# Nanobody mutations at the surface of a KTSC domain protein

The target is a KTSC domain-containing protein from Pseudomonadota, and the sequence used may represent a single domain of it.

Target sequence: MHTANSIPLMKVTSSQIAAIGHNPATETLAIQFFHKGAPGNVYHYHNFSAAEYTAFAGAESIGRHFKQHIKPHAQKHPYQNMGVPSATPAAEVAVEQQKQEQAA

Starting nanobody (VHH) sequence: DVQLVESGGGLVQPGGSLRLSCVASGFTLSSYMVGWVRQAPGKGLEWVSYINSKGITYYADSVEGRFAISRDNAKNTLYLQMNRLKPEDTAVYYCAKEYAGIDYDSGKLKGIAGQGTQVTVSS

Backbone model:
């Protein structure tokens, strides 16, 4: 069972990533990316262990760790766009930033 | 040789149920994340449900509460119980090994998947 906002997020220092979280019972990583300088959509990455999260959350650079260790393995971690947290109903910030940054 | 063979699709009325099966050979299902993806007519691939090697299950929002994935390790077989079926569930359903994700550029499954089984939900 999961919902769009079931994983608590922790703000991080990164140019790309606004916040991250993890549910070890469901092995699900949550990442909120920035879109045009503001927090954007939250993505859930599945099959993401507690050990992998410890390495990610403790990385020197959250953004670099994502690009080096998570983004290249997208098939290993099916993901789902959960939308924006309920800040406003019209705040469908462009989810496309995730795809654009992964292509880089 | 690695193979996945899906079966159990068919024509069913809205509200009905179907159980899909996927028999794997050439590898042990329980050693990998395995699951189901689907492709509706004229649409791209959409993941439906996965079960990882620890038995943790994942469901797309559109099927959660209605579909149940399971695995019989002794038979090396993966199942998808589909209940309360809706017309929007109409698709070809593929069983997939681990690297089965959506490749936005190619539109193809990455990794190992079967031939698919058609599910049609229509009144």
């Amino acid at each position: 069972m999961h919902t769009a906002n079931s994983i608590p997020l922790m703000k991080v220092t990164s140019s790309q990533i606004a916040a991250i979280g993890h549910n070890p019972a469901t092995e699900t990583l949550a990442i909120q990316f920035f879109h045009k300088g503001a927090p954007g959509n939250v993505y859930h990455y599945h099959n993401f262990s507690a050990a992998e999260y410890t390495a990610f959350a403790g990385a020197e650079s959250i953004g670099r760790h994502f690009k080096q260790h998570i983004k290249p393995h997208a098939q290993k971690h099916p993901y789902q766009n959960m939308g924006v947290p309920s800040a406003t109903p019209a705040a469908e910030v462009a989810v496309e930033q995730q795809k654009q940054e992964q292509a880089a | 040789d690695v193979q996945l063979v899906e079966s159990g699709g068919g024509l069913v009325q809205p509200g009905g149920s179907l159980r899909l099966s996927c028999v794997a050979s050439g590898f042990t299902l329980s050693s990998y994340m395995v699951g189901w993806v689907r492709q509706a007519p004229g649409k791209g691939l959409e993941w439906v449900s996965y079960i990882n090697s620890k038995g943790i299950t994942y469901y797309a929002d559109s099927v959660e509460g209605r579909f149940a994935i399971s695995r019989d390790n002794a038979k090396n077989t993966l199942y998808l119980q589909m209940n309360r079926l809706k017309p929007e569930d109409t698709a070809v359903y593929y069983c997939a090994k681990e690297y089965a994700g959506i490749d936005y550029d190619s539109g193809k499954l990455k990794g190992i998947a079967g031939q698919g089984t058609q599910v049609t939900v229509s009144s």

The modelled site on the target combines strand residues (Glu27, Thr28, His46, Tyr79, Gln80), loop residues (Ala25, Thr26, Asn47, His77, Pro78) and a helical stretch (Ala74, Gln75, Lys76). All structures and effects described here come from structure prediction, with no measurement of binding.

Numbering is sequential along each chain rather than by an antibody scheme. Mutations are always in the nanobody, in or beside its three complementarity-determining regions (CDRs), and target residues are marked as such. Each trial is compared with the template, the best design up to that point. The initial template is the starting nanobody, which cannot be placed on the target with confidence.

## CDR2 and the neighbouring loops

Trial 1, Lys54His/Tyr58Gln, is expected to hurt. It removes a positive charge from the CDR2 turn and an aromatic ring from the strand that follows. Neither template nor variant has a reliable placement, so no contact accounts for the difference.

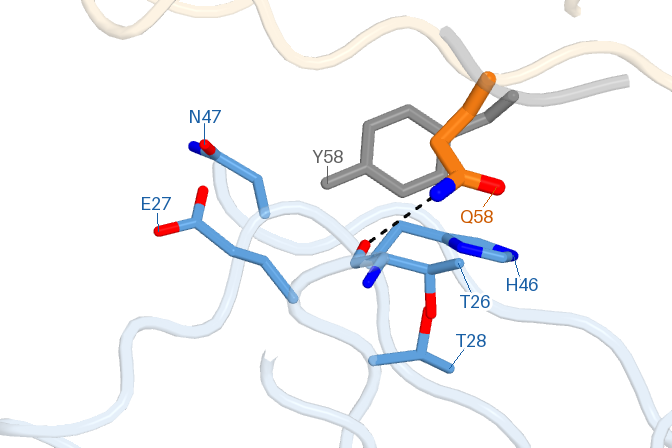
Tyr58Gln near target Thr26, Glu27, Thr28, His46 and Asn47, with the old side chain in gray, the new one in orange and target residues in blue. The close-ups each come from a single predicted structure, whose polar contacts are dashed; the text counts only contacts that most of the models share.

In trial 2, Tyr58Met/Gly101Val is predicted to be damaging. Methionine keeps position 58 hydrophobic but has no ring or hydroxyl, while valine restricts the CDR3 backbone more than glycine does. The complex stays too uncertain to show which change matters.

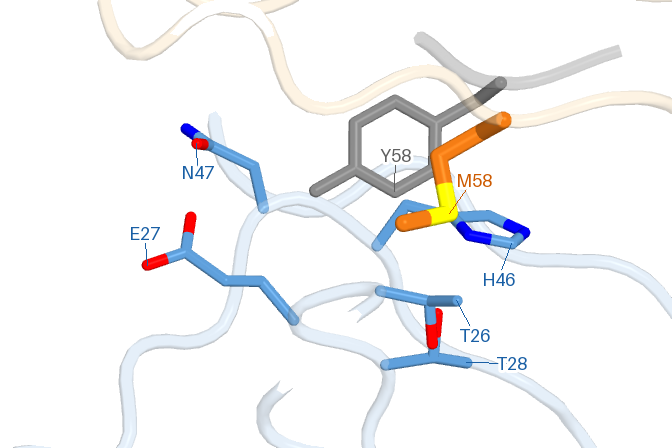
Tyr58Met beside target Thr26, Glu27, Thr28, His46 and Asn47.

Met33Asp/Lys54Asn/Tyr58Thr, in trial 3, is also expected to hurt. Three large side chains in CDR1 and around CDR2 become shorter polar ones. This may leave less surface for packing, although there is no dependable interface in which to check.

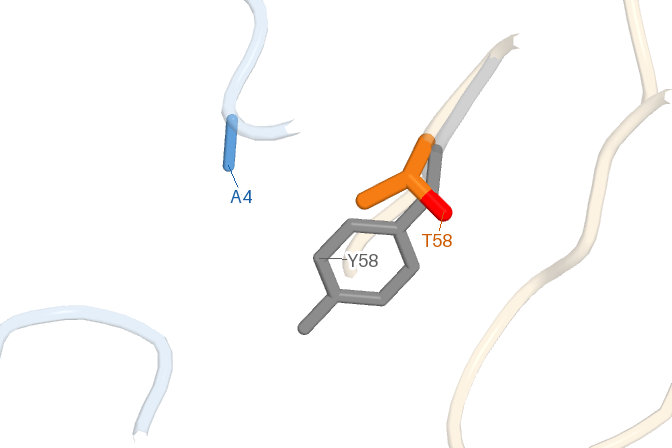
Tyr58Thr with target Ala4, the old binder superimposed on the new pose.

Trial 4 combines Ile56Arg/Tyr58Gln/Gly101Val and is predicted to be damaging. Two largely hydrophobic side chains on the CDR2 side become charged or polar, and CDR3 loses a flexible glycine. The nanobody's position remains unresolved, as does the cause of the decline.

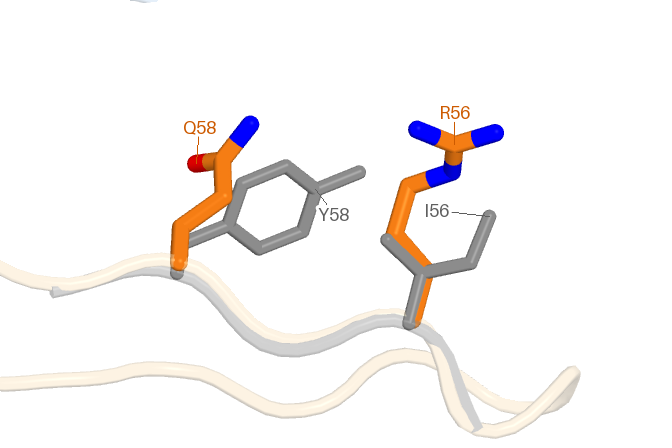
Tyr58Gln and Ile56Arg, with the old binder superimposed on the new pose and no target residue close enough to draw.

The mutations of trial 5, Asn52Thr/Glu98Leu, are expected to hurt. An amide in CDR2 becomes a branched alcohol, and an acid at the base of CDR3 becomes hydrophobic. Again there are no trustworthy contacts to compare, and the starting sequence remains the template.

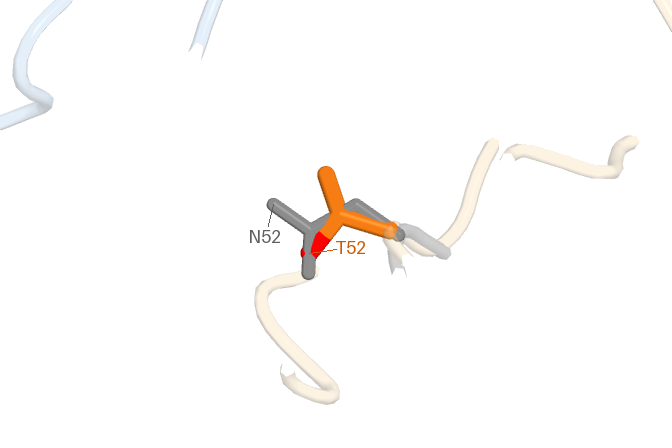
Asn52Thr, with the old binder overlaid on the new pose and no target residue within drawing range.

Trial 6, Met33Leu/Lys54His, is predicted to be advantageous. The nanobody now takes up a defined position, with Leu33 of CDR1 resting against target Asn47 and Pro78, and His54 of CDR2 hydrogen bonding to target Glu27. Leucine offers a compact nonpolar surface suited to a proline ring, and histidine can donate a hydrogen bond to a carboxylate. The gain cannot be assigned to either alone, and trial 1 shows that His54 does not ensure a gain in every combination. Both mutations enter the template.

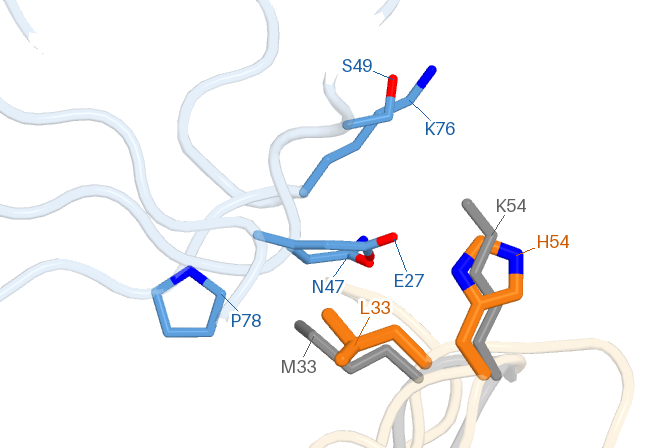
Met33Leu and Lys54His with target Glu27, Asn47, Ser49, Lys76 and Pro78.

## Packing around target Thr26 and Pro78

In trial 7, Ile56Lys/Ile102Thr is expected to hurt severely. In the template, Ile56 lies against target Thr26 and Glu27, whereas Ile102 of CDR3 only grazes target Gln75. The variant can no longer be placed reliably. Lysine might seem a good neighbour for a glutamate, but it gives up isoleucine's branched packing surface. That loss is the likelier cause, though the two mutations are not separated.

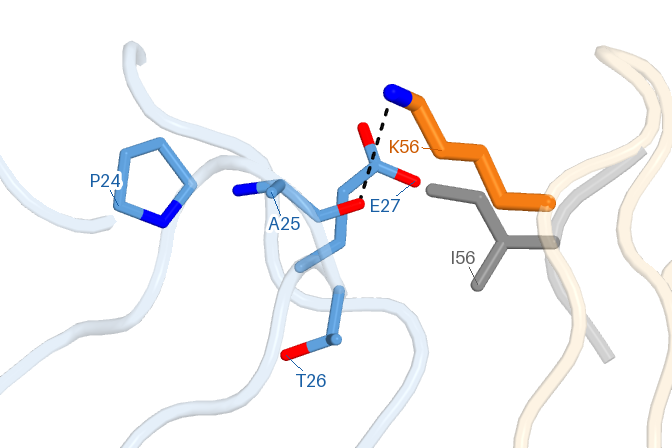
Ile56Lys next to target Pro24, Ala25, Thr26 and Glu27.

Trial 8 introduces Tyr50Phe/Tyr99Leu/Ser106Thr, which is expected to help. At the start of CDR2, Phe50 meets target Pro78 as the tyrosine does, so that contact needs no hydroxyl. In CDR3, Tyr99 spreads across target Gln75, Lys76, His77 and Pro78, while the smaller Leu99 touches only target Gln75 and Pro78. Position 106 makes no lasting contact with either side chain.

A more nonpolar, better-fitting enclosure for the proline is a plausible explanation. In this model the nanobody's Leu33 also reaches target Lys76, and its His54 adds packing against target Glu27. All three mutations are carried forward.

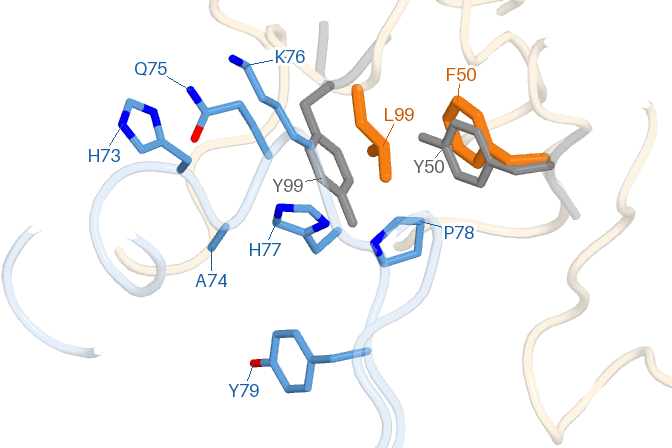
Tyr99Leu and Tyr50Phe against the target segment from His73 to Tyr79.

## The strand after CDR2 and the flanking loops

Tyr59Gly/Ile102Val, in trial 9, is predicted to be tolerated, with essentially no change. Position 59 hydrogen bonds to target Gln80 through its backbone, and glycine keeps that bond, which probably explains why the ring can be spared. Neither isoleucine nor valine at 102 contacts the target consistently. The template is left as it is.

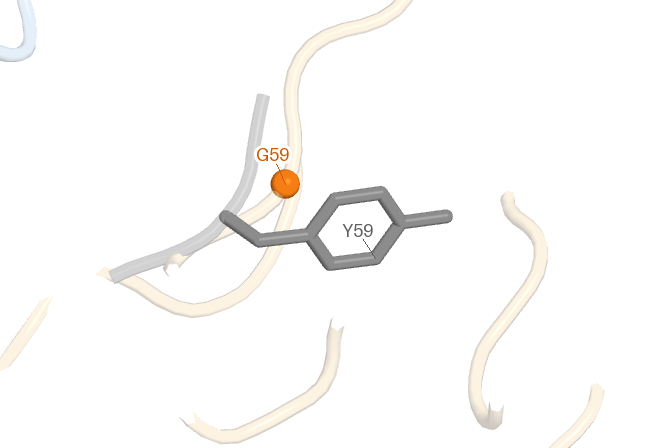
Tyr59Gly, with no target residue near enough to be drawn.

Trial 10, Tyr58Leu/Tyr59Leu, is predicted to be highly damaging. The template's Tyr58 hydrogen bonds to the backbone of target Thr26 and Asn47 and lies against target His46 and Asn47. Leucine offers neither a hydroxyl nor a flat ring, and the variant has no well-defined position on the target. Since position 59 accepts glycine in trial 9, suspicion falls mainly on position 58, although Leu59 could carry a cost of its own.

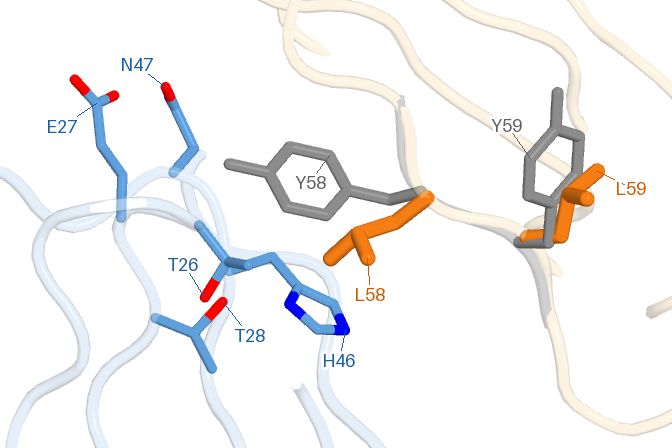
Tyr58Leu and Tyr59Leu near target Thr26, Glu27, His46 and Asn47, with the variant overlaid on the earlier pose.

In trial 11, Leu33Tyr/His54Lys/Tyr58Phe is expected to hurt greatly. The placement becomes uncertain after three points of contact change together. Tyrosine adds bulk where Leu33 fits against target Asn47, Lys76 and Pro78, and lysine replaces the histidine ring that engages target Glu27. Phe58 keeps a ring but lacks the hydroxyl for bonding to the target backbone. Any of these could contribute, so the value of the hydroxyl alone is not established.

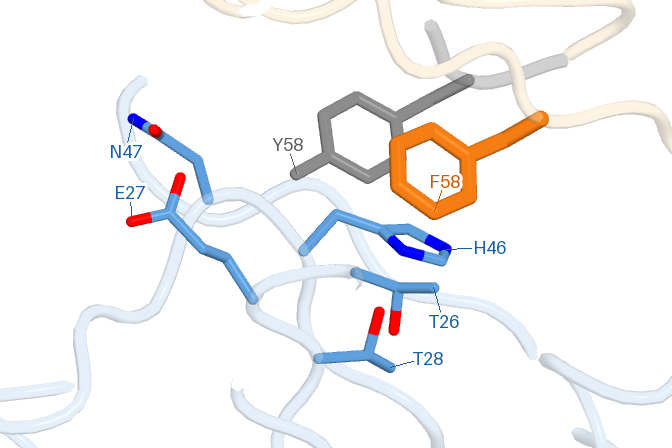
Tyr58Phe with target Thr26, Glu27, Thr28, His46 and Asn47.

The pair in trial 12, Leu33Arg/Ile56Leu, is predicted to be strongly damaging. Arginine puts a long, charged side chain where leucine meets target Asn47, Lys76 and Pro78, and it may be both crowded and repelled by the lysine. Leu56 preserves hydrophobicity but changes the shape presented to target Thr26 and Glu27. No credible interface remains to distinguish these effects.

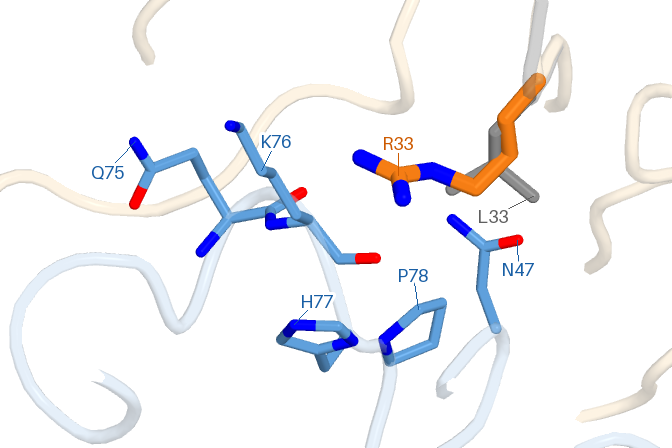
Leu33Arg near target Asn47 and Gln75 to Pro78, with the variant superimposed on the earlier pose.

Trial 13 makes Ile56Ser/Glu98His and is expected to hurt badly. Serine lacks most of the surface that Ile56 lays against target Thr26 and Glu27. Histidine removes a negative charge from position 98, which lightly brushes target Gln75 and Lys76 in the template. As in trials 7 and 12, replacing Ile56 coincides with loss of a reliable placement, though each time another mutation accompanies it.

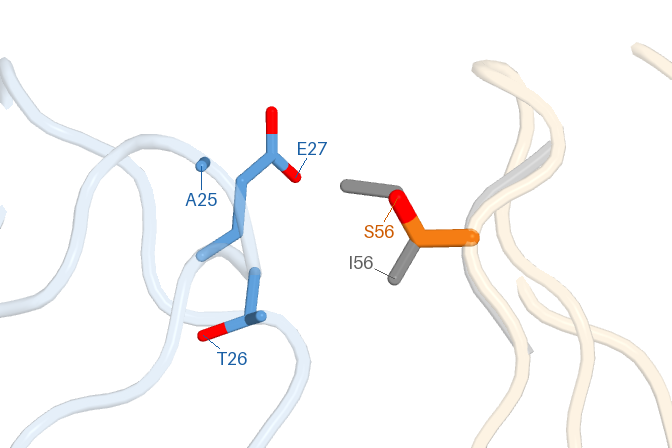
Ile56Ser beside target Ala25, Thr26 and Glu27, with the variant overlaid on the earlier pose.

Tyr59Thr/Ala100Asn, in trial 14, is predicted to be damaging. Thr59 retains the backbone hydrogen bond to target Gln80, and Asn100 in CDR3 rests against target Gln75, which alanine hardly reaches. These contacts do not explain the decline, and they show that added contact need not improve a design.

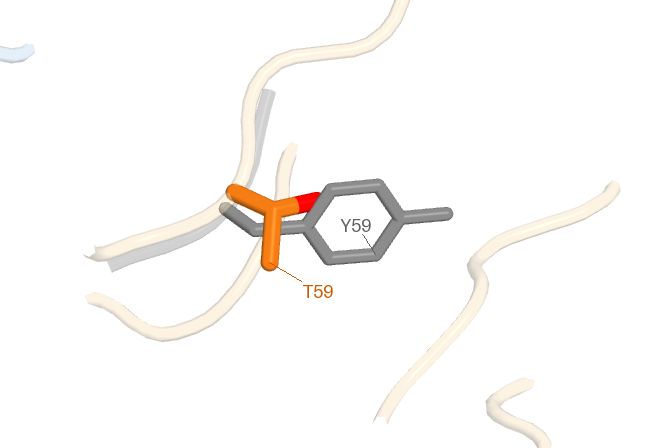
Tyr59Thr, with no target residue within drawing range.

In trial 15, Leu33Asp/Tyr58Ser is expected to hurt severely. Aspartate would be costly to bury where leucine covers target Pro78, even with target Lys76 nearby. Serine keeps a hydroxyl at position 58 but is probably too short to reach the backbone of target Thr26 and Asn47, and it has no ring to set against target His46. The modelled complex becomes unreliable, and the template from trial 8 stands.

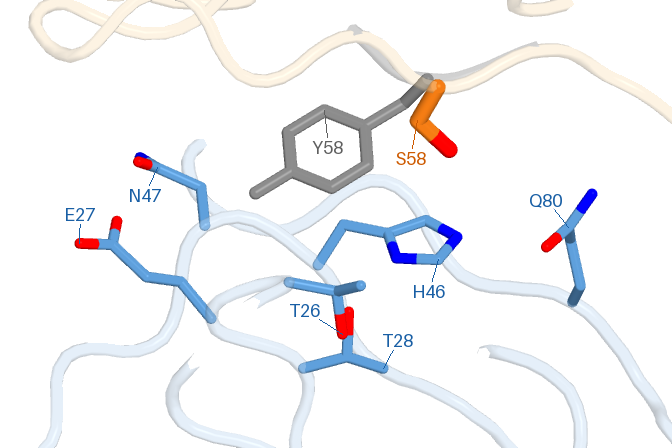
Tyr58Ser near target Thr26, His46, Asn47 and Gln80, with the variant superimposed on the earlier pose.

## CDR3, the target helix and the adjoining surface

Trial 16, Ala100Val/Tyr104Gln, is predicted to be highly advantageous. Direct contacts do not account for this: Val100 gives up alanine's faint touch on target Gln75, and position 104 has no persistent target contact before or after.

Nearby, however, the nanobody's Glu98 now packs against target Gln75, and its Leu99 forms a backbone-to-backbone hydrogen bond with the same residue. The branched valine, the smaller and more polar glutamine, or both may favor a CDR3 shape that seats better on the helix. Both mutations join the template.

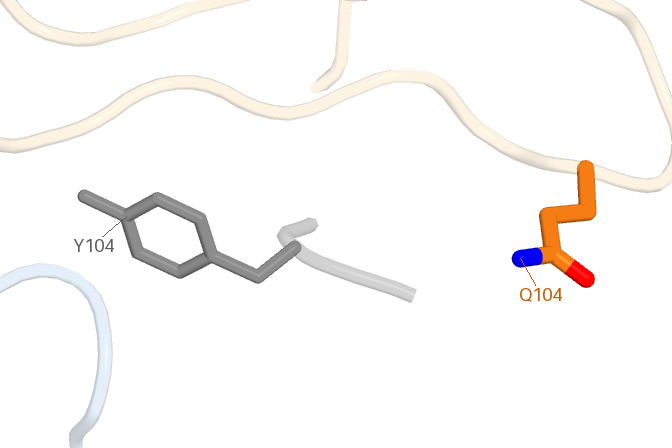
Tyr104Gln, with the old binder overlaid on the new pose and no target residue close enough to draw.

Trial 17 restores three starting residues through Phe50Tyr/His54Lys/Leu99Tyr and is expected to hurt greatly. Tyr50 still meets target Pro78. Lys54 stays against target Glu27, forming a salt bridge in place of histidine's hydrogen bond. Tyr99 touches target Gln75 but loses both the backbone bond to it and the packing against target Pro78.

Elsewhere in the nanobody, Leu33 loses contact with target Lys76, and Glu98 no longer packs against target Gln75. The losses cluster around the helix, suggesting that the larger residue at 99 unseats this edge, although it is not tested alone. The new salt bridge does not rescue the combination.

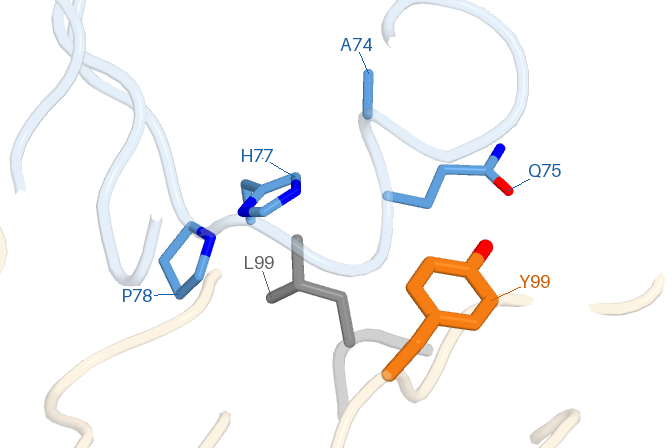
Leu99Tyr with target Ala74, Gln75, His77 and Pro78.

Phe50Arg/Asn52His/Tyr59Asn, in trial 18, is predicted to be severely damaging. Arginine introduces a charge where the phenyl ring covers target Pro78. The template's Asn52 hydrogen bonds to both target Glu27 and Asn47, a bridging arrangement that the bulkier histidine may not reproduce. Asn59 could in principle keep the backbone bond to target Gln80, but the variant's placement is too doubtful to tell.

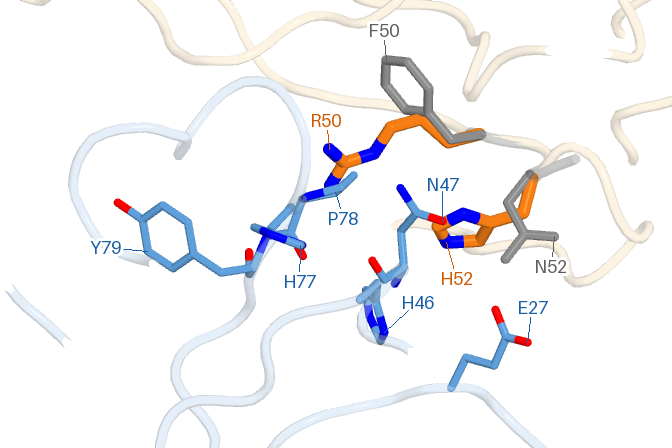
Asn52His and Phe50Arg near target Glu27, His46, Asn47 and Pro78, with the variant overlaid on the earlier pose.

In trial 19, Leu33Ser/Glu98Ser/Leu99Met is expected to hurt badly. The serines remove much of the surface that Leu33 presents to target Asn47, Lys76 and Pro78, and that Glu98 presents to target Gln75. Methionine is hydrophobic but more flexible than the leucine lying against target Gln75 and Pro78. The nanobody loses its defined position, plausibly because packing weakens on several sides of this patch at once.

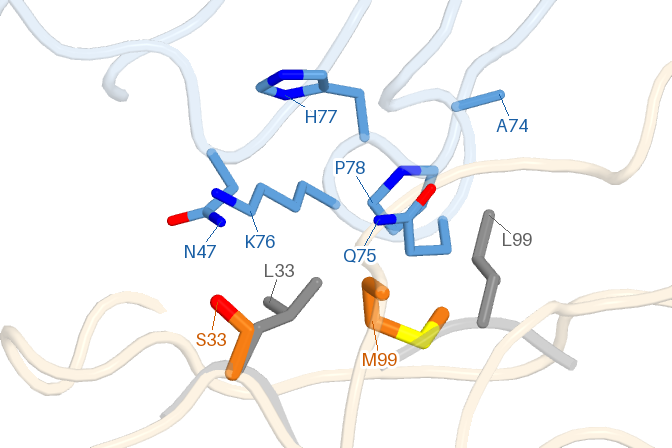
Leu99Met and Leu33Ser near target Asn47 and Ala74 to Pro78, with the variant superimposed on the earlier pose.

## The interface as a whole

The best design is that of trial 16, which carries Met33Leu/Tyr50Phe/Lys54His/Tyr99Leu/Ala100Val/Tyr104Gln/Ser106Thr. Together these mutations are predicted to be highly advantageous relative to the starting nanobody, and the interface is modelled with moderate confidence.

Final sequence: DVQLVESGGGLVQPGGSLRLSCVASGFTLSSYLVGWVRQAPGKGLEWVSFINSHGITYYADSVEGRFAISRDNAKNTLYLQMNRLKPEDTAVYYCAKELVGIDQDTGKLKGIAGQGTQVTVSS

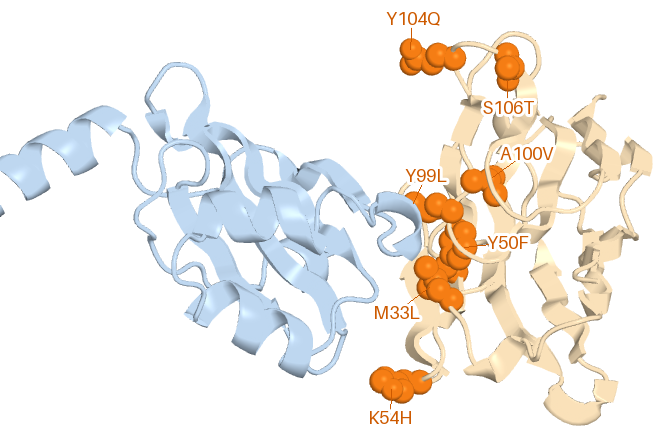
The whole final complex, with the target in pale blue, the nanobody in pale orange and the side chains that differ from the start as orange spheres.

The predictions favor a nonpolar enclosure for target Pro78, built from the nanobody's Leu33, Trp47, Phe50 and Leu99. Leucines suit positions 33 and 99, and an aromatic ring with no hydroxyl suffices at 50. Along the helix, target Gln75 is met by packing from binder Glu98 and Leu99 and by the latter's backbone hydrogen bond.

Around target Thr26, Glu27 and Asn47, the favored binder residues combine close packing with uncharged hydrogen-bonding groups: a small amide at 52, histidine at 54, isoleucine at 56 and tyrosine at 58, which uses both ring and hydroxyl. In the framework, Trp47 also lies against target His46 and Gln80 and bonds to the backbone of target Tyr79, while Asp61 bonds to target Gln80. Neither framework residue is varied, so their importance is inferred from contacts alone. Position 59 contributes through its backbone, and Val100 and Gln104 are favored as a pair without steady target contact.

The predictions argue against designs with charged, very small or aromatic residues at 33, arginine at 50, or replacements for Asn52, Ile56 and Tyr58. They also give no support for adding lysine at 54 or 56 simply to pair with target Glu27. Because every trial changes several residues, these preferences are best supported where different combinations point the same way, as they do at positions 33, 56 and 58.